# Fitting a nanobody to an acyl carrier protein

A lone tryptophan, in a loop just beyond a helix, marks this site on an acyl carrier protein from Rathayibacter. The binder is a nanobody, numbered sequentially rather than by an antibody scheme.

Target sequence: MMTSATEIFSALVGRAGELLAEKGEAWATEDVPTIHTSLRDLRLDSMEQVELISDLEVQFRVEIDDHRMREARTVGDVCNAIAGETKNSDPVREDF

Starting nanobody: EVQLVESGGGLVQAGGSLRLSCVASGITLENSLNAWYRQPPGNERDWVATIGKDNTYYADSVKGRFTVSRDNAKNTLYLQMNSLEPEDTATYYCWDNSANIWGQGTLVTVSS

Structure prediction before any mutation:
């Protein structure tokens, strides 16, 4: 599977936004996520964060490394973790 | 070039209805997360409604009165606004997640 950084970011933010909307919430305009946004600033509770990560793992057909996930602080960190697993699951590794 | 353009705003009497459109170019709205926000005069931009792939979501203040929809063939996001109240007066903006882009807004004025 060929996966771009933009695709991963868009999927993460899209799913997080939908989880917020399910509880009647949304980000303020200045709080719309970027790759630098802290995971806690997504305003998802712990169950919603698990759901977000699980949905992304299904979408990108990866299992995110537990160490990388424990160390992740920002949206970009999660995106990088997903990107790293897609490279590792390919029998022929592709670099930029 | 990626662009969102809102239209359909105007002056309407309380109790009336209005349909806003948001036409996208340079991106495809299908399967994206899209939203409508509004900015009342002198206030912050507030969330109104969100449409995802399969579901729609609404702020409590507009539930039952507003309906968000998407016509994928026309690459257009809609906001149907019924039973309008003076408090709905605002500039309405559409937003697309995939490009993280906003339209320039369309003004809705609801008079009593």
């Amino acid at each position: 599977m060929m996966t771009s950084a933009t695709e991963i970011f868009s999927a993460l933010v899209g799913r997080a936004g939908e989880l917020l909307a399910e509880k009647g919430e949304a980000w303020a305009t200045e709080d719309v996520p970027t790759i630098h946004t802290s995971l806690r600033d997504l305003r998802l509770d712990s169950m919603e964060q698990v759901e977000l990560i699980s949905d992304l793992e299904v979408q990108f057909r990866v299992e995110i490394d537990d160490h990388r996930m424990r160390e992740a602080r920002t949206v970009g960190d999660v995106c990088n973790a997903i990107a790293g697993e897609t490279k590792n699951s390919d029998p022929v590794r592709e670099d930029f | 070039e990626v662009q969102l353009v809102e239209s359909g705003g105007g002056l309407v009497q309380a109790g009336g209805s209005l349909r806003l459109s948001c036409v996208a170019s340079g991106i495809t709205l299908e399967n994206s997360l899209n939203a409508w926000y509004r900015q009342p005069p002198g206030n912050e931009r507030d969330w109104v409604a969100t449409i995802g792939k399969d579901n729609t979501y609404y702020a409590d203040s507009v539930k039952g009165r507003f309906t968000v929809s998407r016509d994928n063939a026309k690459n257009t996001l809609y906001l149907q606004m019924n039973s309008l109240e003076p408090e709905d007066t605002a500039t309405y903006y559409c937003w697309d997640n995939s490009a993280n882009i906003w339209g320039q807004g369309t003004l809705v004025t609801v008079s009593s």

Every structure and binding verdict here comes from computation, not experiment.

At the start, the nanobody's Leu33, Thr50, Tyr57, Asn97 and Ser98 line the target helix from Ser10 to Glu22. Its Tyr37, Arg45, Trp47, Trp95 and Trp102 meet the following loop, with Tyr37 hydrogen-bonding to the backbone of the target's Trp27. All mutations are in the nanobody, and each mutant is built on the best design so far.

## Mutant 1

Q: Is the mutant with Leu33 to Ile, Tyr57 to Trp and Asn97 to Thr worth pursuing?

A: No, it is predicted to bind worse. It has no reliable pose, so its contacts are unknown. Originally, Tyr57 hydrogen-bonds to the target's Glu18, and Asn97 to the backbone of the target's Ser10 and Gly14. Disturbing these bonds may hurt, but no mutation can be singled out.

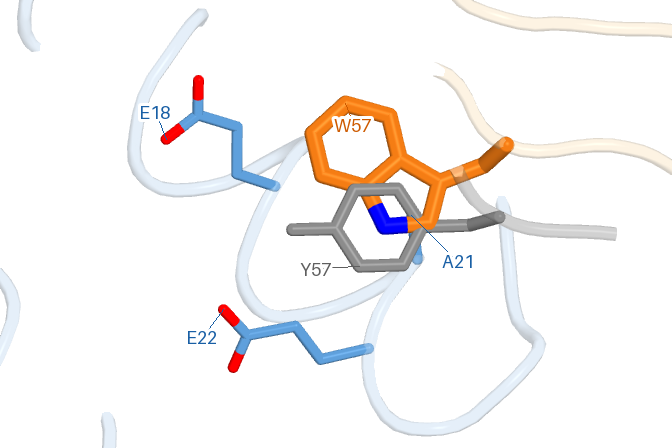
Tyr57 to Trp near Glu18, Ala21 and Glu22, with the old side chain gray, the new one orange and target residues blue. Dashes in these pictures mark polar contacts in a single prediction; the text goes by what most predictions agree on, which may be fewer bonds.

## Mutant 2

Q: Do Leu33 to Phe and Tyr57 to Thr leave less affinity than the best design so far?

A: Yes, predicted affinity is far lower, and no dependable pose emerges. Leu33 had rested against the target's Gly14, Gly17 and Glu18, and Tyr57 against Glu18, Ala21 and Glu22. Threonine may be too short to span that patch, though phenylalanine could also be responsible.

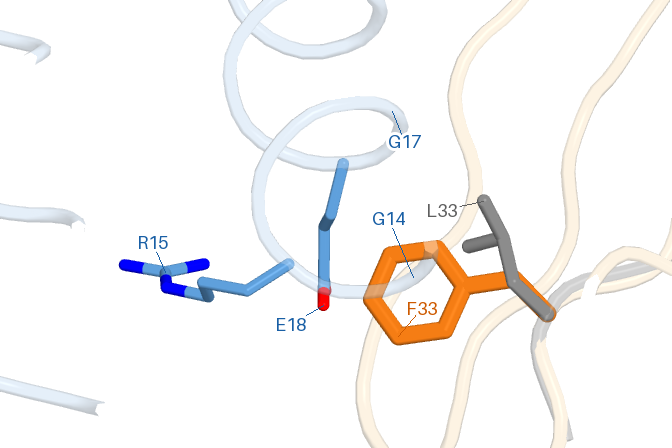
Leu33 to Phe, overlaid on the earlier design's pose, near the target's Gly14, Arg15, Gly17 and Glu18.

## Mutant 3

Q: Which way does binding move with Leu33 to Tyr, Gly52 to Tyr and Asn97 to Leu?

A: Sharply upward, by prediction, and all three are carried forward. In CDR2, Gly52 had no steady contact, whereas Tyr52 covers the target's Gly14, Arg15 and Glu18. In CDR1, Tyr33 keeps Gly14 and Gly17 but gives up Glu18. Glycines leave a helix face open, which plausibly suits flat rings.

In CDR3, Leu97 trades asparagine's hydrogen bonds for nonpolar contact with the target's Trp27, while keeping Val13. The nanobody's Asn55 also gains a hydrogen bond to Glu18, and its Thr50 leaves Ala21. The credit belongs to the combination.

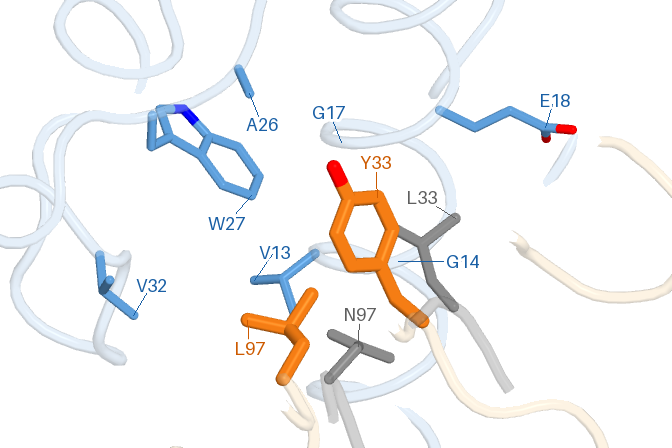
Leu33 to Tyr and Asn97 to Leu among the target's Val13, Gly14, Gly17, Glu18, Trp27 and Val32.

## Mutant 4

Q: If the best design so far acquires Lys53 to Tyr and Ser98 to Ala, where does binding go?

A: Upward in the model, so both are kept. Position 53 only grazes the target's Gln59 with either side chain. Ser98 had come to sit loosely by the target's Ser10, and Ala98 nestles against it, while the nanobody's Asn100 picks up the target's Val32. A closer CDR3 fit may explain the gain, but neither mutation is tested alone.

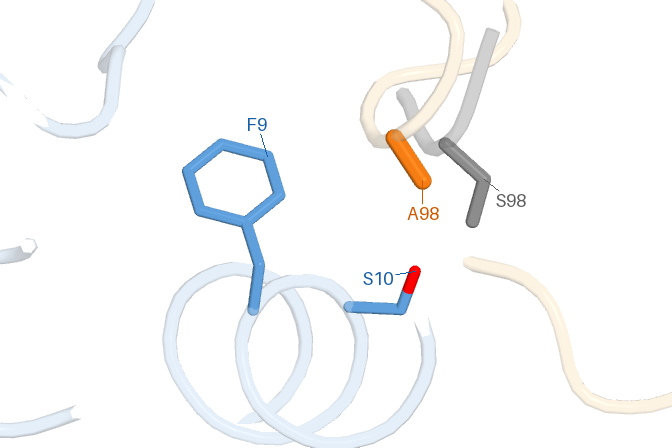
Ser98 to Ala beside the target's Phe9 and Ser10.

## Mutant 5

Q: Are Tyr52 to Leu, Asn55 to His and Asn100 to Phe together harmful or helpful?

A: Very harmful to predicted binding, with no trustworthy pose. They replace the ring over the target's Gly14 and Arg15, a hydrogen-bond partner of Glu18 and a neighbour of Val32. Any of these could matter.

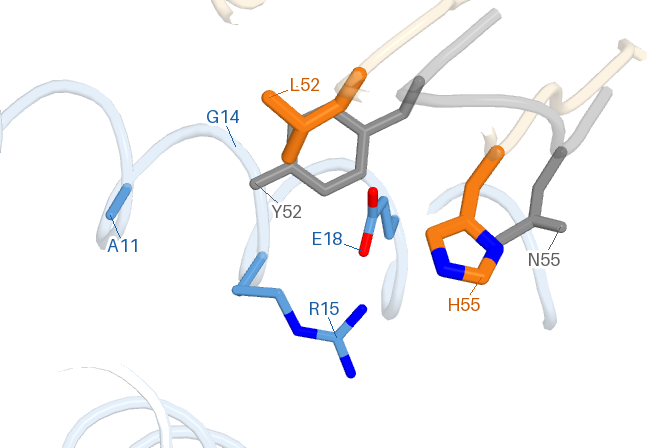
Tyr52 to Leu and Asn55 to His near the target's Ala11, Gly14, Arg15 and Glu18.

## Mutant 6

Q: Does Asn100 to Thr merit pursuing?

A: No, computed binding is weaker. Asn100 lies against the target's Val32, but threonine only brushes it. The shorter, branched side chain probably fits this spot less well.

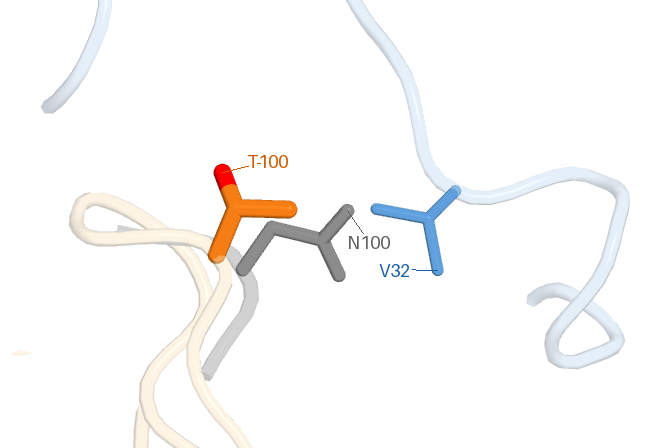
Asn100 to Thr beside the target's Val32.

## Mutant 7

Q: With Ala98 to Thr and Asn100 to Arg, does the nanobody retain less affinity?

A: Yes, it is predicted to retain less. Arg100 exchanges contact with the target's Val32 for a hydrogen bond to the backbone of Pro33. Thr98 loosens from the target's Ser10, and the nanobody's Tyr33 loses Gly14. The new bond apparently does not repay the lost packing.

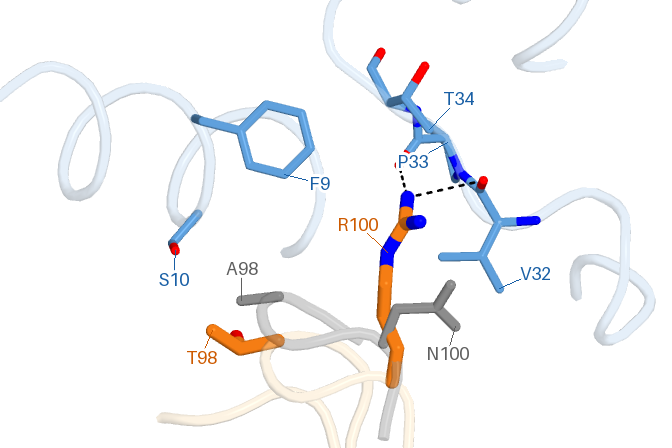
Ala98 to Thr and Asn100 to Arg near the target's Phe9, Ser10, Val32 and Pro33.

## Mutant 8

Q: In which direction does Tyr52 to Phe shift binding?

A: Downward, according to the prediction. Both rings cover the target's Gly14, Arg15 and Glu18, so the contacts do not explain the drop. Since only the hydroxyl is removed, that group seems to contribute.

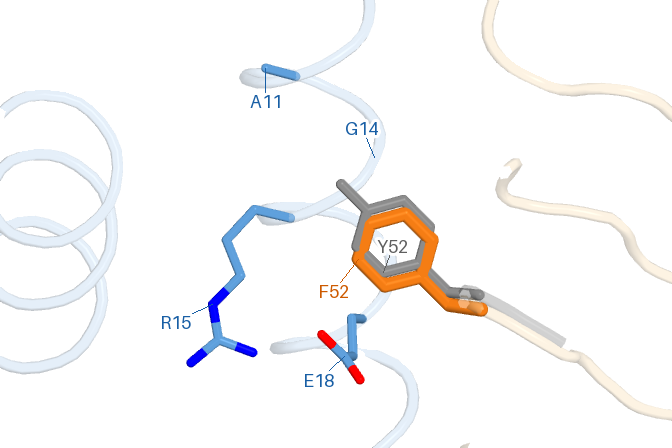
Tyr52 to Phe against the target's Gly14, Arg15 and Glu18.

## Mutant 9

Q: Suppose the best design so far takes on Trp95 to Met: how does binding respond?

A: It is expected to rise, and Met95 is carried forward. Methionine makes only slight contact with the target's Val32, where tryptophan had pressed against it, but the nanobody's Leu97 now reaches that valine. A slimmer, flexible side chain may let CDR3 settle better, even though the nanobody's Arg45 loses the target's Thr29.

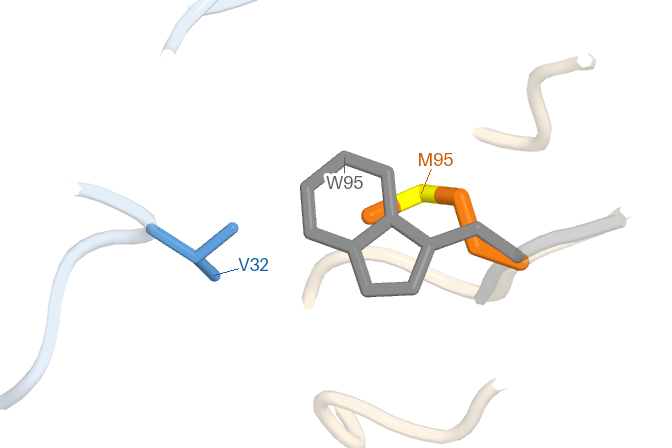
Trp95 to Met beside the target's Val32.

## Mutant 10

Q: Do Tyr33 to Arg and Tyr52 to Ser help or harm the complex?

A: They greatly harm modelled binding, leaving no credible pose. In the best design so far, these rings cover the target's Gly14 and its neighbours, and Tyr52 now also hydrogen-bonds to the backbone of Arg15. Flexible arginine and small serine probably cannot reproduce that cover.

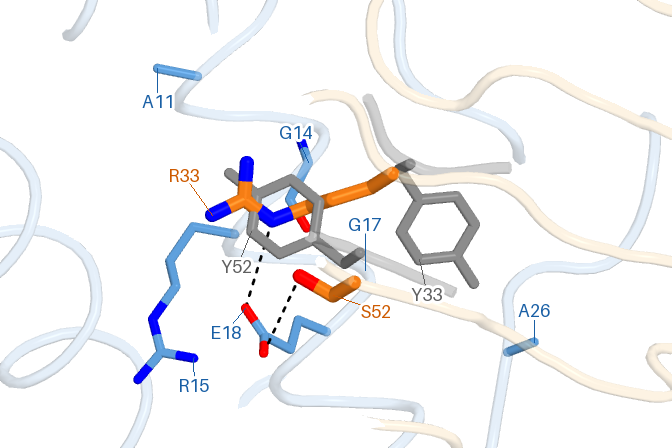
Tyr33 to Arg and Tyr52 to Ser near the target's Gly14, Arg15, Gly17 and Glu18.

## Mutant 11

Q: Is Tyr52 to Ile worth taking further?

A: No, it is predicted to bind far worse and cannot be placed with confidence. Isoleucine has neither a flat face for the target's Gly14 nor a hydroxyl for the Arg15 backbone. Together with the smaller loss for phenylalanine, this suggests that ring and hydroxyl both count.

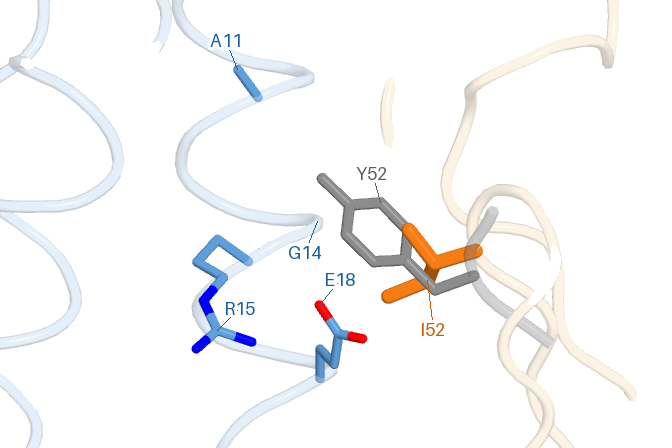
Tyr52 to Ile near the target's Ala11, Gly14, Arg15 and Glu18.

## Mutant 12

Q: Do Tyr33 to Leu, Tyr52 to Glu and Met95 to Trp reduce affinity?

A: Yes, computed affinity falls steeply, and the pose is uncertain. Positions 33 and 95 revert to their starting residues, while an acid replaces the ring beside the target's Glu18. Charge repulsion and lost cover of the helix are plausible causes, but cannot be separated here.

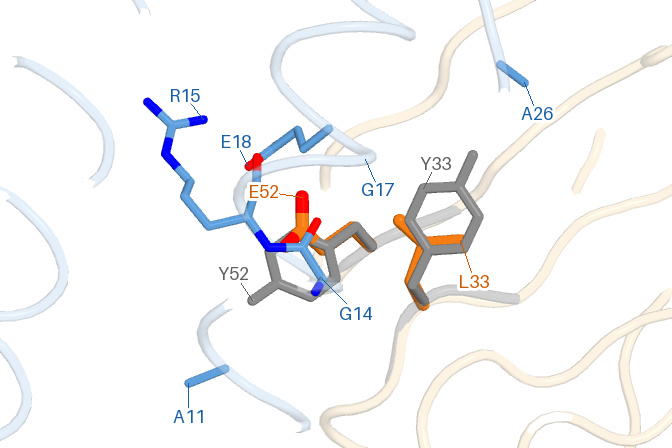
Tyr52 to Glu and Tyr33 to Leu, overlaid on the earlier design's pose, near the target's Gly14, Arg15, Gly17 and Glu18.

## Mutant 13

Q: Which direction does binding take with Tyr33 to Thr?

A: Steeply downward in the prediction, with no reliable pose. The target's Gly14 and Gly17 have no side chains to offer, so the binder must reach across to them. Tyrosine does, as did the starting leucine, but threonine is probably too short.

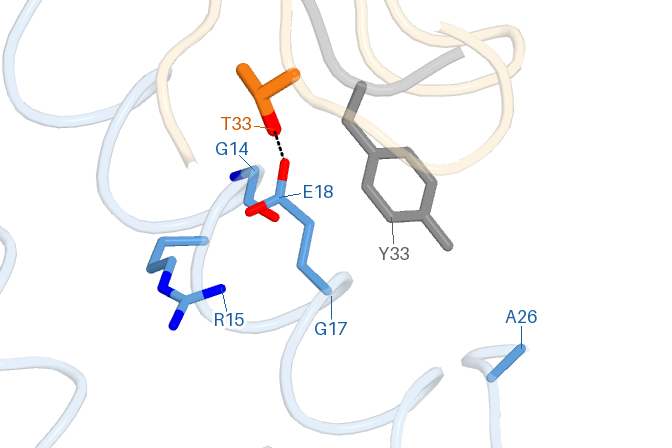
Tyr33 to Thr near the target's Gly14, Gly17 and Glu18.

## Mutant 14

Q: If Thr50 to His joins the best design so far, where does binding head?

A: Far downward, as modelled. Thr50 has no steady contact, and histidine merely skims the target's Gly17 and Ala21. The nanobody's Trp47 loses Ala21 and Gly24, and its Tyr52 loses the bond to Arg15. Its Arg45 and Met95 gain contact with the target's Thr29 and Val32 respectively, so the added bulk may tilt the binder away from the helix.

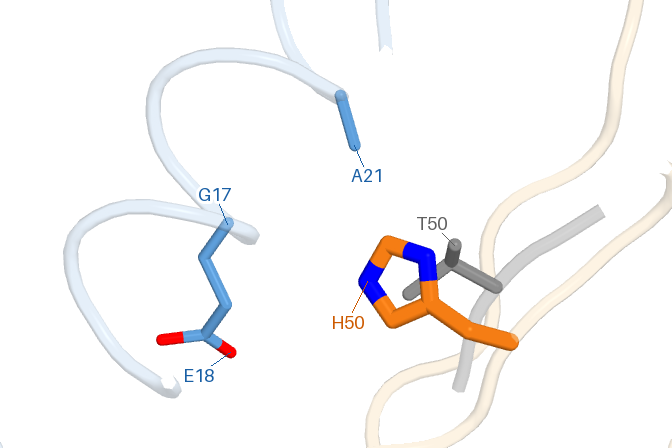
Thr50 to His near the target's Gly17, Glu18 and Ala21.

## Mutant 15

Q: Is pairing Tyr52 to Thr with Leu97 to Asn helpful or harmful?

A: It is predicted to be very harmful, and no convincing pose is found. Leu97 had nestled among the target's Val13, Trp27 and Val32, a nonpolar patch that likely suits asparagine less. Losing Tyr52 could, however, account for the drop by itself.

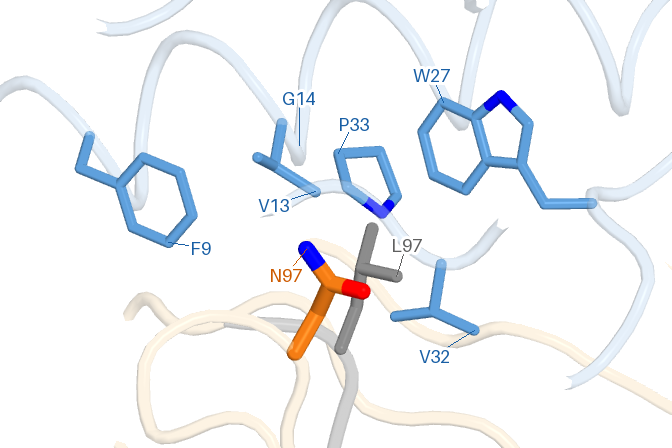
Leu97 to Asn near the target's Val13, Trp27 and Val32.

## Mutant 16

Q: Is Tyr57 to Thr worth pursuing on its own?

A: No, expected binding is far weaker, and the pose is unresolved. Tyr57 hydrogen-bonds to the target's Glu18 and lies along Ala21 and Glu22. Threonine keeps a hydroxyl but presumably lacks the reach for either job.

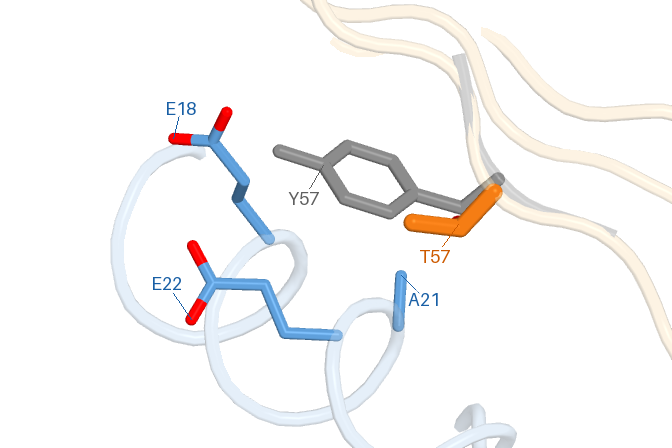
Tyr57 to Thr, overlaid on the earlier design's pose, near the target's Glu18, Ala21 and Glu22.

## What this target wants

The best design overall is mutant 9, carrying Tyr33, Tyr52, Tyr53, Met95, Leu97 and Ala98. It has a confidently modelled interface and is predicted to bind far better than the start.

Final nanobody: EVQLVESGGGLVQAGGSLRLSCVASGITLENSYNAWYRQPPGNERDWVATIYYDNTYYADSVKGRFTVSRDNAKNTLYLQMNSLEPEDTATYYCMDLAANIWGQGTLVTVSS

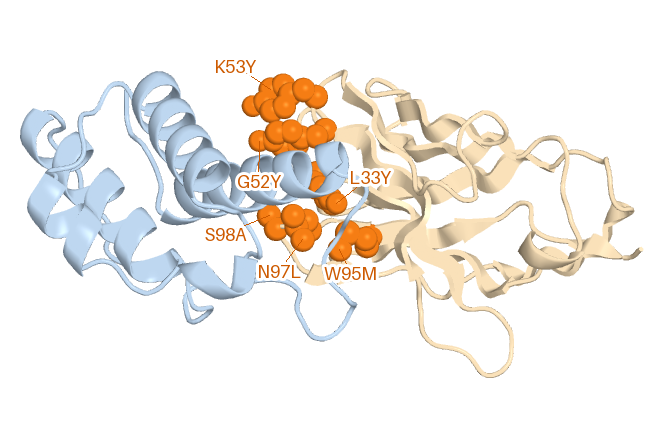
The final complex, with the target pale blue, the binder pale orange and side chains that differ from the start as orange spheres.

Along the target helix, the predictions favor tyrosines on the binder: Tyr33 over Gly14 and Gly17, Tyr52 bonding to the Arg15 backbone, and Tyr57 sharing Glu18 with the binder's Asn55.

For the target's Val13, Trp27 and Val32, they favor a nonpolar leucine at binder position 97, with methionine rather than tryptophan at 95 and asparagine at 100. Small Ala98 fits against the target's Ser10, though its benefit is never isolated. The framework's Tyr37, Trp47 and Trp102 hold the target loop, but no mutant tests them.

The predictions argue against short side chains at binder positions 33 and 57, losing the ring or hydroxyl at 52, and adding bulk at 50.